Mutating a minibinder against a Bacteroidota response regulatory domain

The binder covers a mostly helical surface of a response regulatory domain-containing protein from Bacteroidota, where aromatic and aliphatic side chains lie beside acidic ones. An 88-residue minibinder, it meets this surface with its helices 3 and 4. Every structure and binding outcome here is computed, and none comes from an experiment.

Target sequence: MKEIKILIVENEVGYIETAFEYMNDLYYDNRLDFKIIAKSQDLPSNQNLENYDIIFLDISLAKSSELDGIGILRKINSDNILIKKLVILTGNHNIQEKLKENGLGVYPIVTKPIDFNDLLKVIG

Starting binder: SERALLARIADILENNGEEAAAPVLKPENLGPFRAAVPEVAAMARRGEITPSQVLGRLGRRMHERGVKVQDAHAILVALRAEIERRLQ

Predicted starting complex, target first:
Amino acid sequence: MKEIKILIVENEVGYIETAFEYMNDLYYDNRLDFKIIAKSQDLPSNQNLENYDIIFLDISLAKSSELDGIGILRKINSDNILIKKLVILTGNHNIQEKLKENGLGVYPIVTKPIDFNDLLKVIG
Amino acid sequence: SERALLARIADILENNGEEAAAPVLKPENLGPFRAAVPEVAAMARRGEITPSQVLGRLGRRMHERGVKVQDAHAILVALRAEIERRLQ
């Protein structure tokens, strides 16, 4: 069975880790190989970013993060990093407008608080 | 060692889990919770699951006993916080 490599950029590490551990056992027979980072300075190299099957990106990162989620999206675009699938995590109702204002594209969105059905739809 | 960590997690779940989960443990979920915890604690002590798999398995066993996914997730978040506090 094929493992699914997932990177999650999220400052609420305990919350998101618990959700993915539970979803992994309940729905995926522990086939999800996920890693959580809380800050933009912990991002892997551009080459390693391209190896993930899915990247979940929270727009609102902690102030200790050098870039917020918009900043990370801009870096991905400016570096021409080829991301297989990028999904935005947000509690922000205006995220599509904010992306447009920043000259960024359209991305799948999962709203917080996390609904497991939304995660299932974007992971497959 | 991983085995010692699993035994510690199992002890925390059995001795402190219900109190830690109490704020989010609805009356209808108490029976399922009390049934699932000893089962998963035993699996952990036997090394049948890794430390990172304990809470997910507990969530599955509660869900199999009728706990809604959202309720189970809230319980697991509370238990993670208690486990982390006691393992410091």

Each candidate is compared with the baseline, the best design so far. Mutations are always in the binder, and the residues they contact belong to the target.

1. L76N+V77I. In helix 4, L76 rests against target Y22 and V77 against T18. Benchmarked against the baseline, this candidate ranks lower for predicted binding. I77 reaches Y15 as well as T18, but N76 only grazes T18 and Y22. Losing leucine's nonpolar cover on the tyrosine may be the cost, though the two mutations cannot be separated.

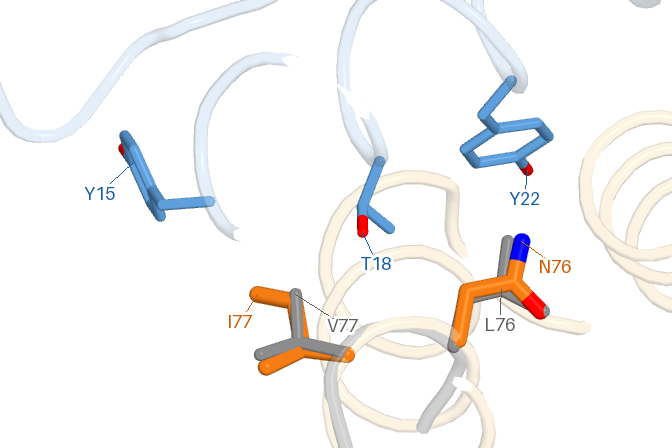
L76N+V77I beside target Y15, T18 and Y22, with old side chains gray, new ones orange and target residues blue. Dashes in these pictures mark polar contacts in a single prediction; some don't hold up in repeat predictions, and the text doesn't count them.

2. R60M. R60, in helix 3, lies against target D25 and forms a salt bridge with it. The predicted effect on the binder's hold is a much looser grip. No reliable pose emerges. Methionine is long but uncharged, so the missing salt bridge is the likely cause.

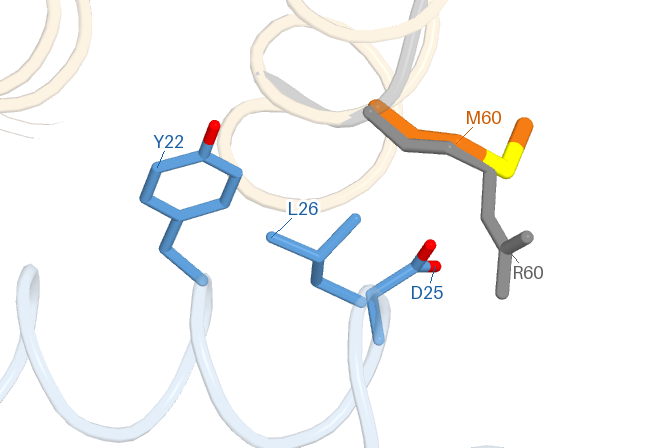
R60M laid onto the baseline pose, with target Y22, D25 and L26.

3. R60H+H73R. R60 pairs with target D25, while H73 in helix 4 nestles among Y15, T18, A19, Y22 and F116 and hydrogen-bonds to the A19 backbone. This candidate will presumably bind far more weakly than the baseline. Its placement is uncertain. A shorter, mostly neutral residue facing D25 and a charge in a largely nonpolar pocket could each be responsible.

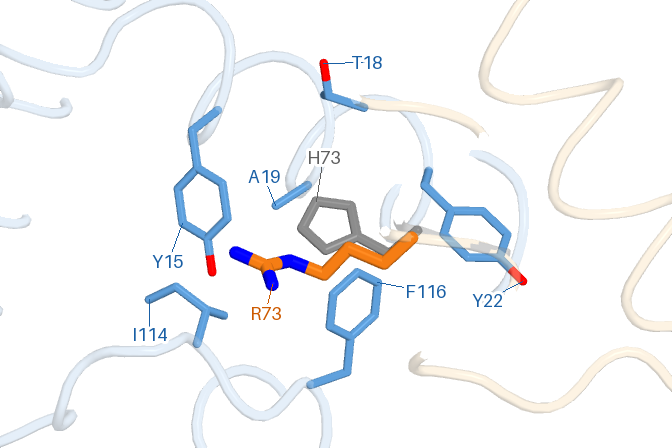
H73R laid onto the baseline pose, with target Y15, T18, A19, Y22 and F116.

4. G59W. G59, in helix 3, hydrogen-bonds through its backbone to target Y22. With tryptophan here, the prediction is that the binder may well bind much less avidly. W59 touches T18, A19, Y22 and F116, but in a different pose. The original arrangement probably has no room for the ring.

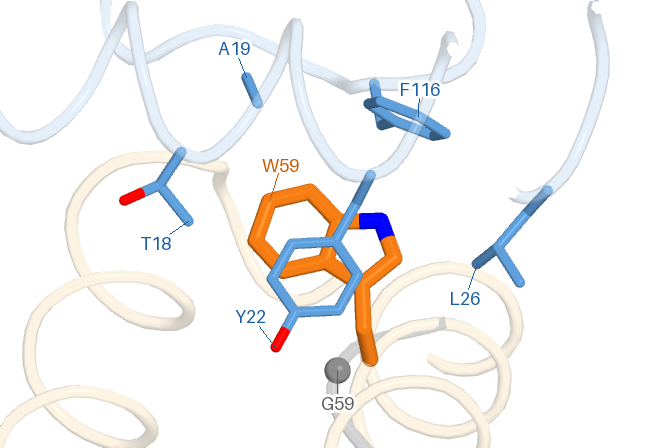
G59W with the old binder laid onto the new pose, near target T18, A19, Y22 and F116.

5. E2R+E39D. Neither E2 in helix 1 nor E39 in helix 2 has a steady contact with the target. I'd call this pair a winner for predicted binding. R2 and D39 also stay clear of the target, so contacts do not explain the gain. A more positive net charge might suit the acidic surface, but neither mutation is tested alone. Both enter the baseline.

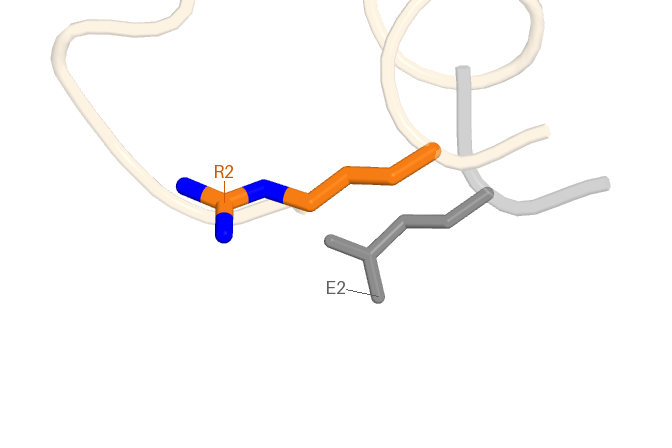
E2R, with no target residue close enough to draw.

6. R60N+L76F. In the new baseline, R60 bridges to target D25 and leans on L26, while L76 lies against Y22. For the binder carrying this pair, predicted association is strongly disfavored. There is no dependable pose. Asparagine cannot replace arginine's charge, which may be explanation enough and leaves the effect of F76 unknown.

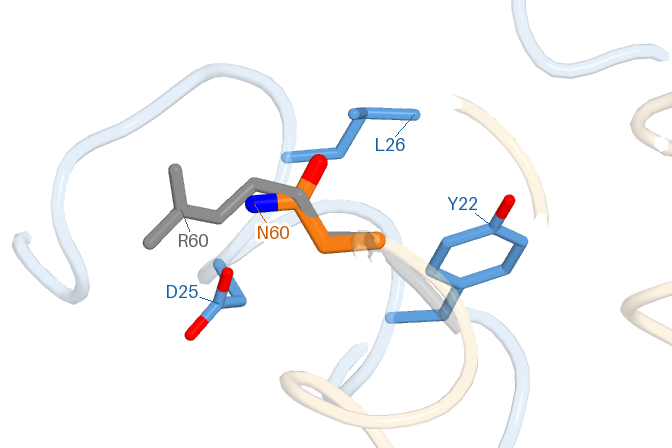
R60N laid onto the baseline pose, with target Y22, D25 and L26.

7. V77A. The branched side chain of V77 sits against target T18. Benchmarked against the baseline, V77A ranks far lower for predicted binding. The binder cannot be placed with confidence. Only two methyl groups are gone, which suggests that this modest piece of packing matters, perhaps by seating helix 4 on the target.

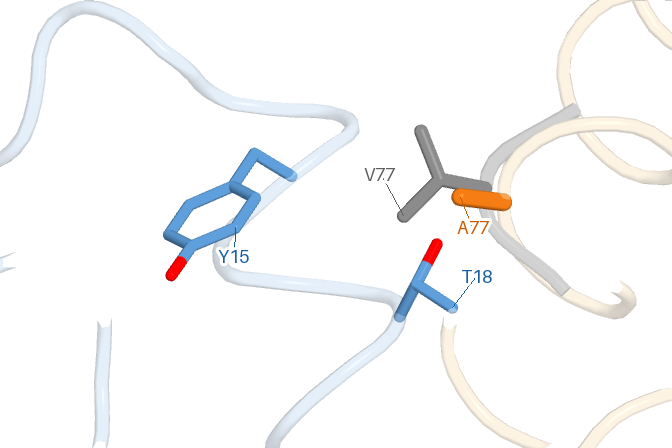
V77A beside target Y15 and T18.

8. H73N. H73 fills the pocket formed by target Y15, T18, A19, Y22 and F116, with a hydrogen bond to the A19 backbone. The modelled hold on the target becomes far looser. N73 keeps Y22 and F116 but loses the rest. A small polar amide apparently fills this space less well than a ring.

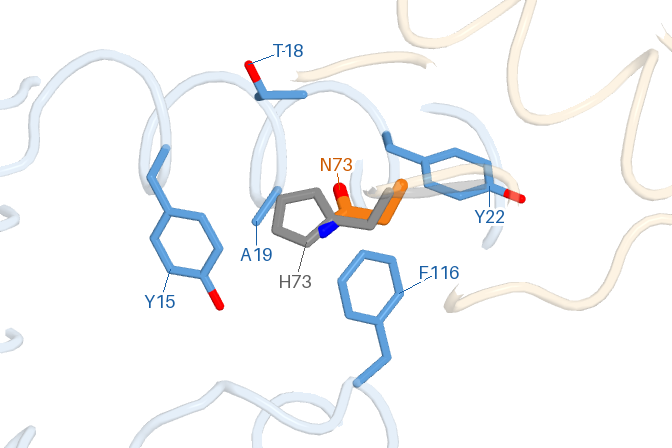
H73N among target Y15, T18, A19, Y22 and F116.

9. Q53R+R60Q. In helix 3, Q53 touches the target's loop residue N30, and R60 engages D25 and L26. Binding is expected to be much weaker than the baseline's. No trustworthy pose results. Glutamine can form hydrogen bonds but no salt bridge, and an arginine at 53 does not appear to compensate.

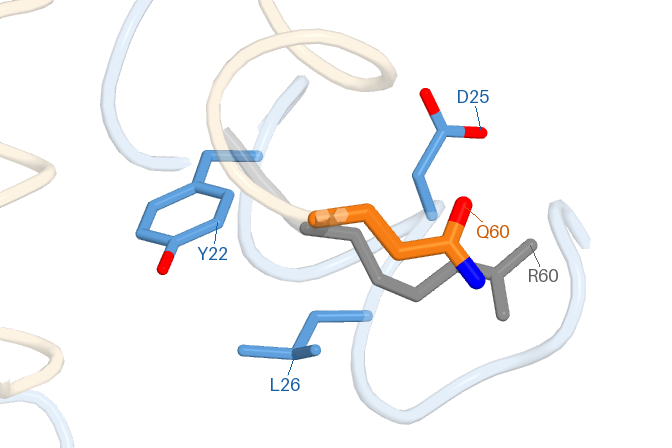
R60Q beside target Y22, D25 and L26.

10. G59M. Glycine, which has no side chain, brings the binder's backbone within hydrogen-bonding range of target Y22. With G59M, the computed complex suggests far less avid binding. M59 lies against T18 and Y22 in an altered pose. Even a flexible side chain seems to obstruct the close approach, as tryptophan did.

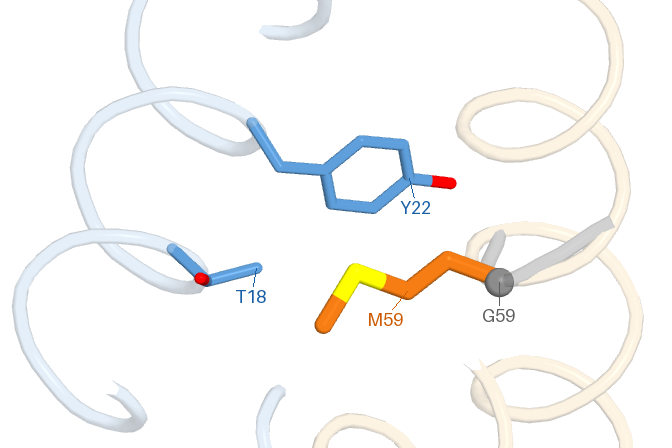
G59M with the old binder laid onto the new pose, near target T18 and Y22.

11. G59P+R60S. These neighbors supply the backbone hydrogen bond to target Y22 and the salt bridge to D25. I'd call the pair a heavy loser for predicted binding. The pose is unresolved. Proline lacks a backbone NH and tends to disrupt helices, while serine is short and neutral, so either could be to blame.

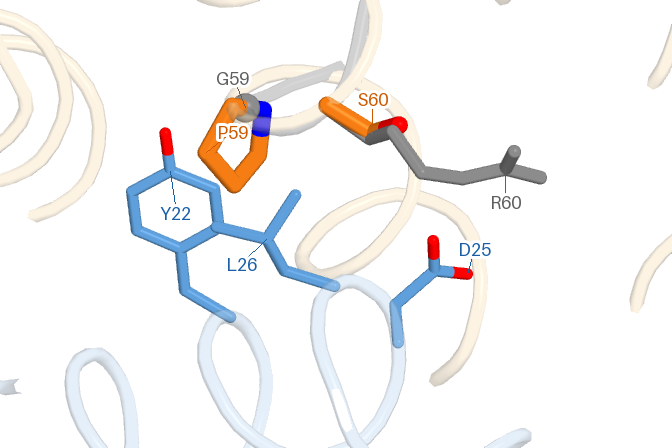
G59P+R60S laid onto the baseline pose, with target Y22, D25 and L26.

12. R60M. This mutation returns, now on the baseline containing R2 and D39, where R60 contacts target D25 and L26. Predicted association is again strongly disfavored. This time the binder adopts a different pose, with M60 against Y27 and F116. Methionine finds nonpolar partners, but they do not seem to make up for the lost charge pair.

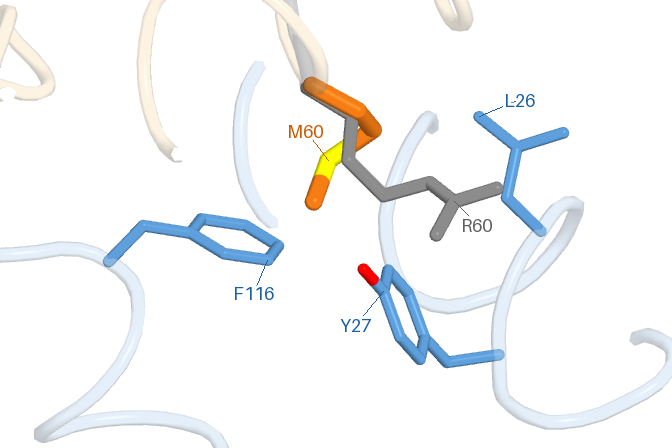
R60M with the old binder laid onto the new pose, near target L26, Y27 and F116.

13. A81P. A81, late in helix 4, makes no lasting contact with the target. Benchmarked against the baseline, A81P ranks higher for predicted binding. P81 makes none either, so the contacts offer no explanation. Proline might reshape the helix just after binder R80, which pairs with target E17 and E21, but that is speculation. P81 joins the baseline.

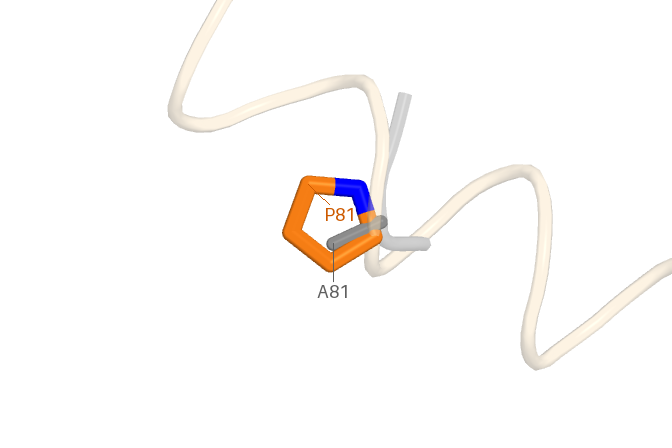
A81P, with no target residue close enough to draw.

14. V69A. V69, in helix 4, tucks against target Y22, L26 and F116. The predicted effect is a looser hold. A69 merely brushes Y22 and F116, and the backbone hydrogen bond from binder G59 to Y22 disappears too. Valine probably fills a nonpolar gap and helps steady the surrounding contacts.

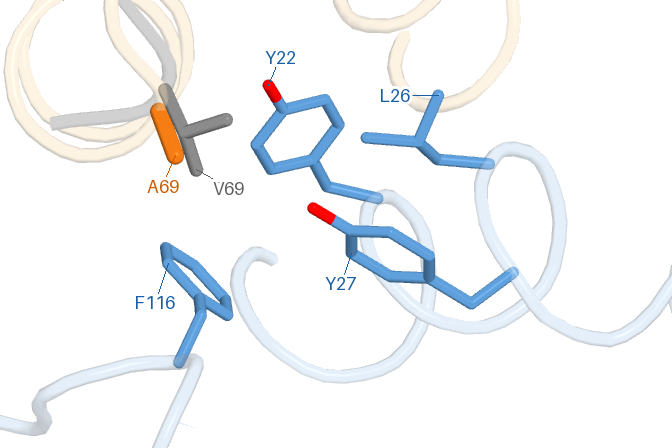
V69A beside target Y22, L26, Y27 and F116.

15. H73F. In this baseline, H73 still sits among target Y15, T18, A19, Y22 and F116, though without its earlier hydrogen bond. The candidate is expected to bind more strongly. F73 touches the same residues, so the gain probably reflects a better chemical match, with a nonpolar ring in a largely nonpolar pocket. This fits the loss seen with the smaller, polar asparagine. F73 is carried forward.

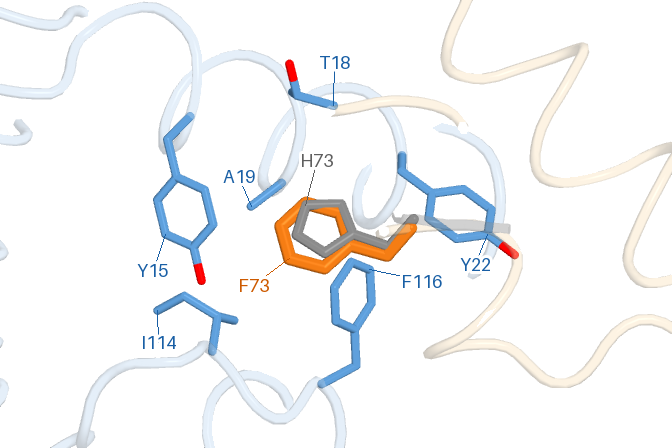
H73F among target Y15, T18, A19, Y22 and F116.

16. D39E+A44L. Both positions are in helix 2, without steady target contacts. With this pair, the binder is predicted to bind about as before. E39 and L44 remain off the interface, and binder R57 loses its packing against target D25 at no evident net cost. The baseline stays unchanged.

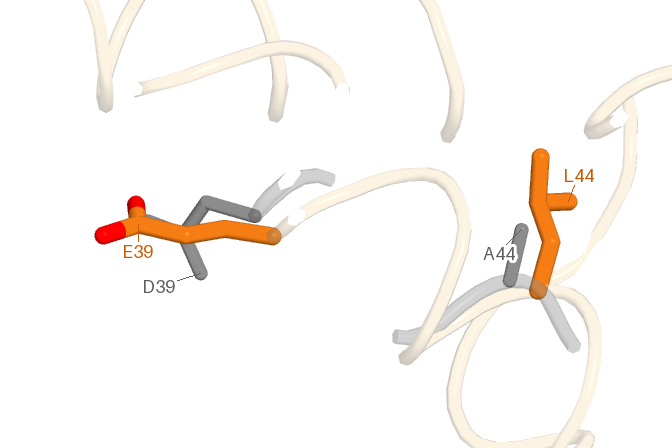
D39E+A44L, with no target residue close enough to draw.

17. V69F. V69 occupies the space between target Y22, L26 and F116. I'd call V69F a loser for predicted binding. F69 keeps Y22 and F116 but gives up L26, and binder V77 loses touch with Y15. Since alanine also fares worse, this site seems to need about the bulk of valine.

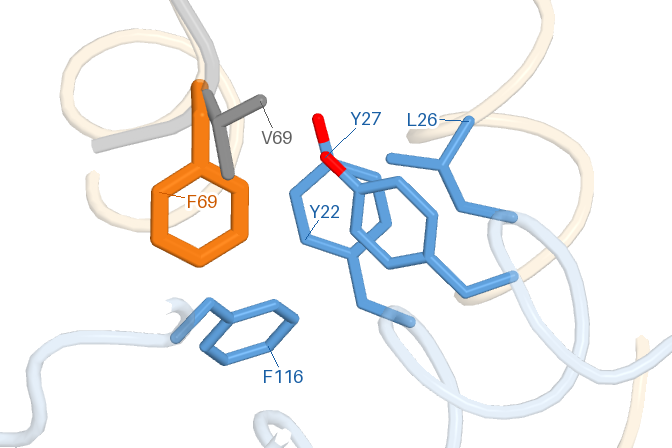
V69F beside target Y22, L26, Y27 and F116.

18. A72L+F73L. In helix 4, A72 lies against target Y22 and F73 fills the adjoining pocket. For the binder carrying both leucines, modelled association is strongly disfavored. No convincing pose is found. L72 may crowd Y22, or L73 may fill the pocket less well than a flat ring, and this candidate cannot distinguish the two.

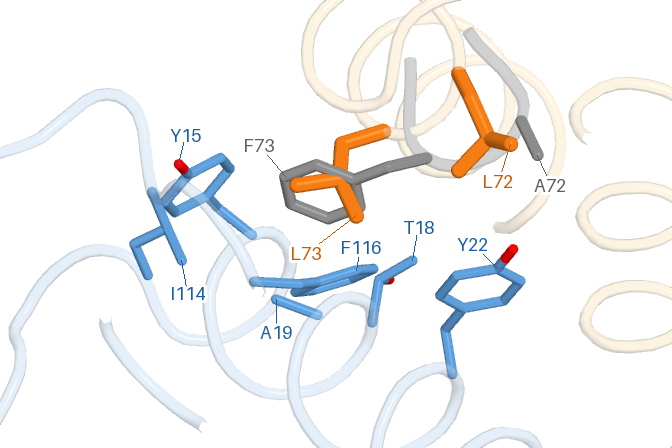
A72L+F73L near target Y15, T18, A19, Y22 and F116.

19. Q53K. Q53 now only skims target N30. Benchmarked against the baseline, Q53K ranks about equally for predicted binding. K53 rests on N30 and forms a salt bridge with E21, but binder R80 loses its own bridge to E21 and V77 loses contact with T18. The gains and losses appear to cancel, and the baseline keeps Q53.

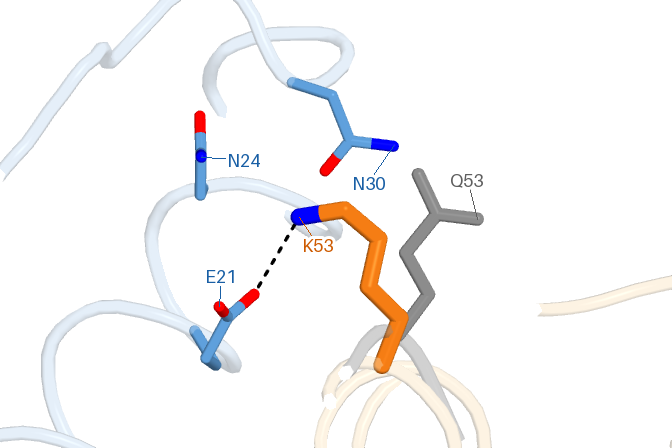
Q53K beside target E21, N24 and N30.

The best design overall is candidate 15, which carries E2R+E39D+H73F+A81P. Its predicted binding is far better than the starting binder's, and its interface is modelled with confidence.

Final binder: SRRALLARIADILENNGEEAAAPVLKPENLGPFRAAVPDVAAMARRGEITPSQVLGRLGRRMHERGVKVQDAFAILVALRPEIERRLQ

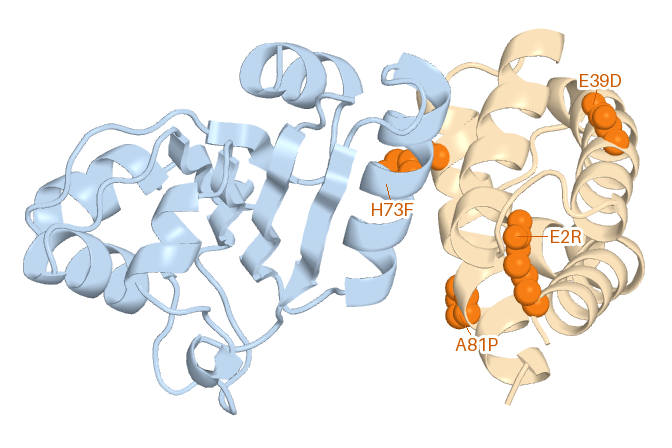
The final complex, with the target pale blue, the binder pale orange and side chains that differ from the start as orange spheres.

For this target, the predictions favor a close nonpolar fit around its Y22. Binder position 73 does best with phenylalanine, in the pocket lined by target Y15, T18, A19, Y22 and F116. Valine suits position 69, against Y22, L26 and F116, and position 77, against Y15 and T18. Glycine at 59 preserves the backbone hydrogen bond to Y22. Binder A72 and L76 also cover Y22, though they are only mutated in pairs.

Around that core, the predictions favor arginines facing the target's acids: binder R57 and R60 at D25, and R80 at E17 and E21. R60 has the firmest support, since every candidate replacing it does far worse. R57 and R80 are never mutated, nor are binder H63, against target L26, and Q70, hydrogen-bonded to the I114 backbone.

The predictions argue against removing the charge at 60, adding bulk at 59, putting a small polar residue at 73, shrinking 77, or making 69 much smaller or larger. A new salt bridge may add nothing if it displaces an existing one. Positions without target contacts are also worth exploring, since E2R+E39D and A81P improve predicted binding for reasons the contacts do not reveal.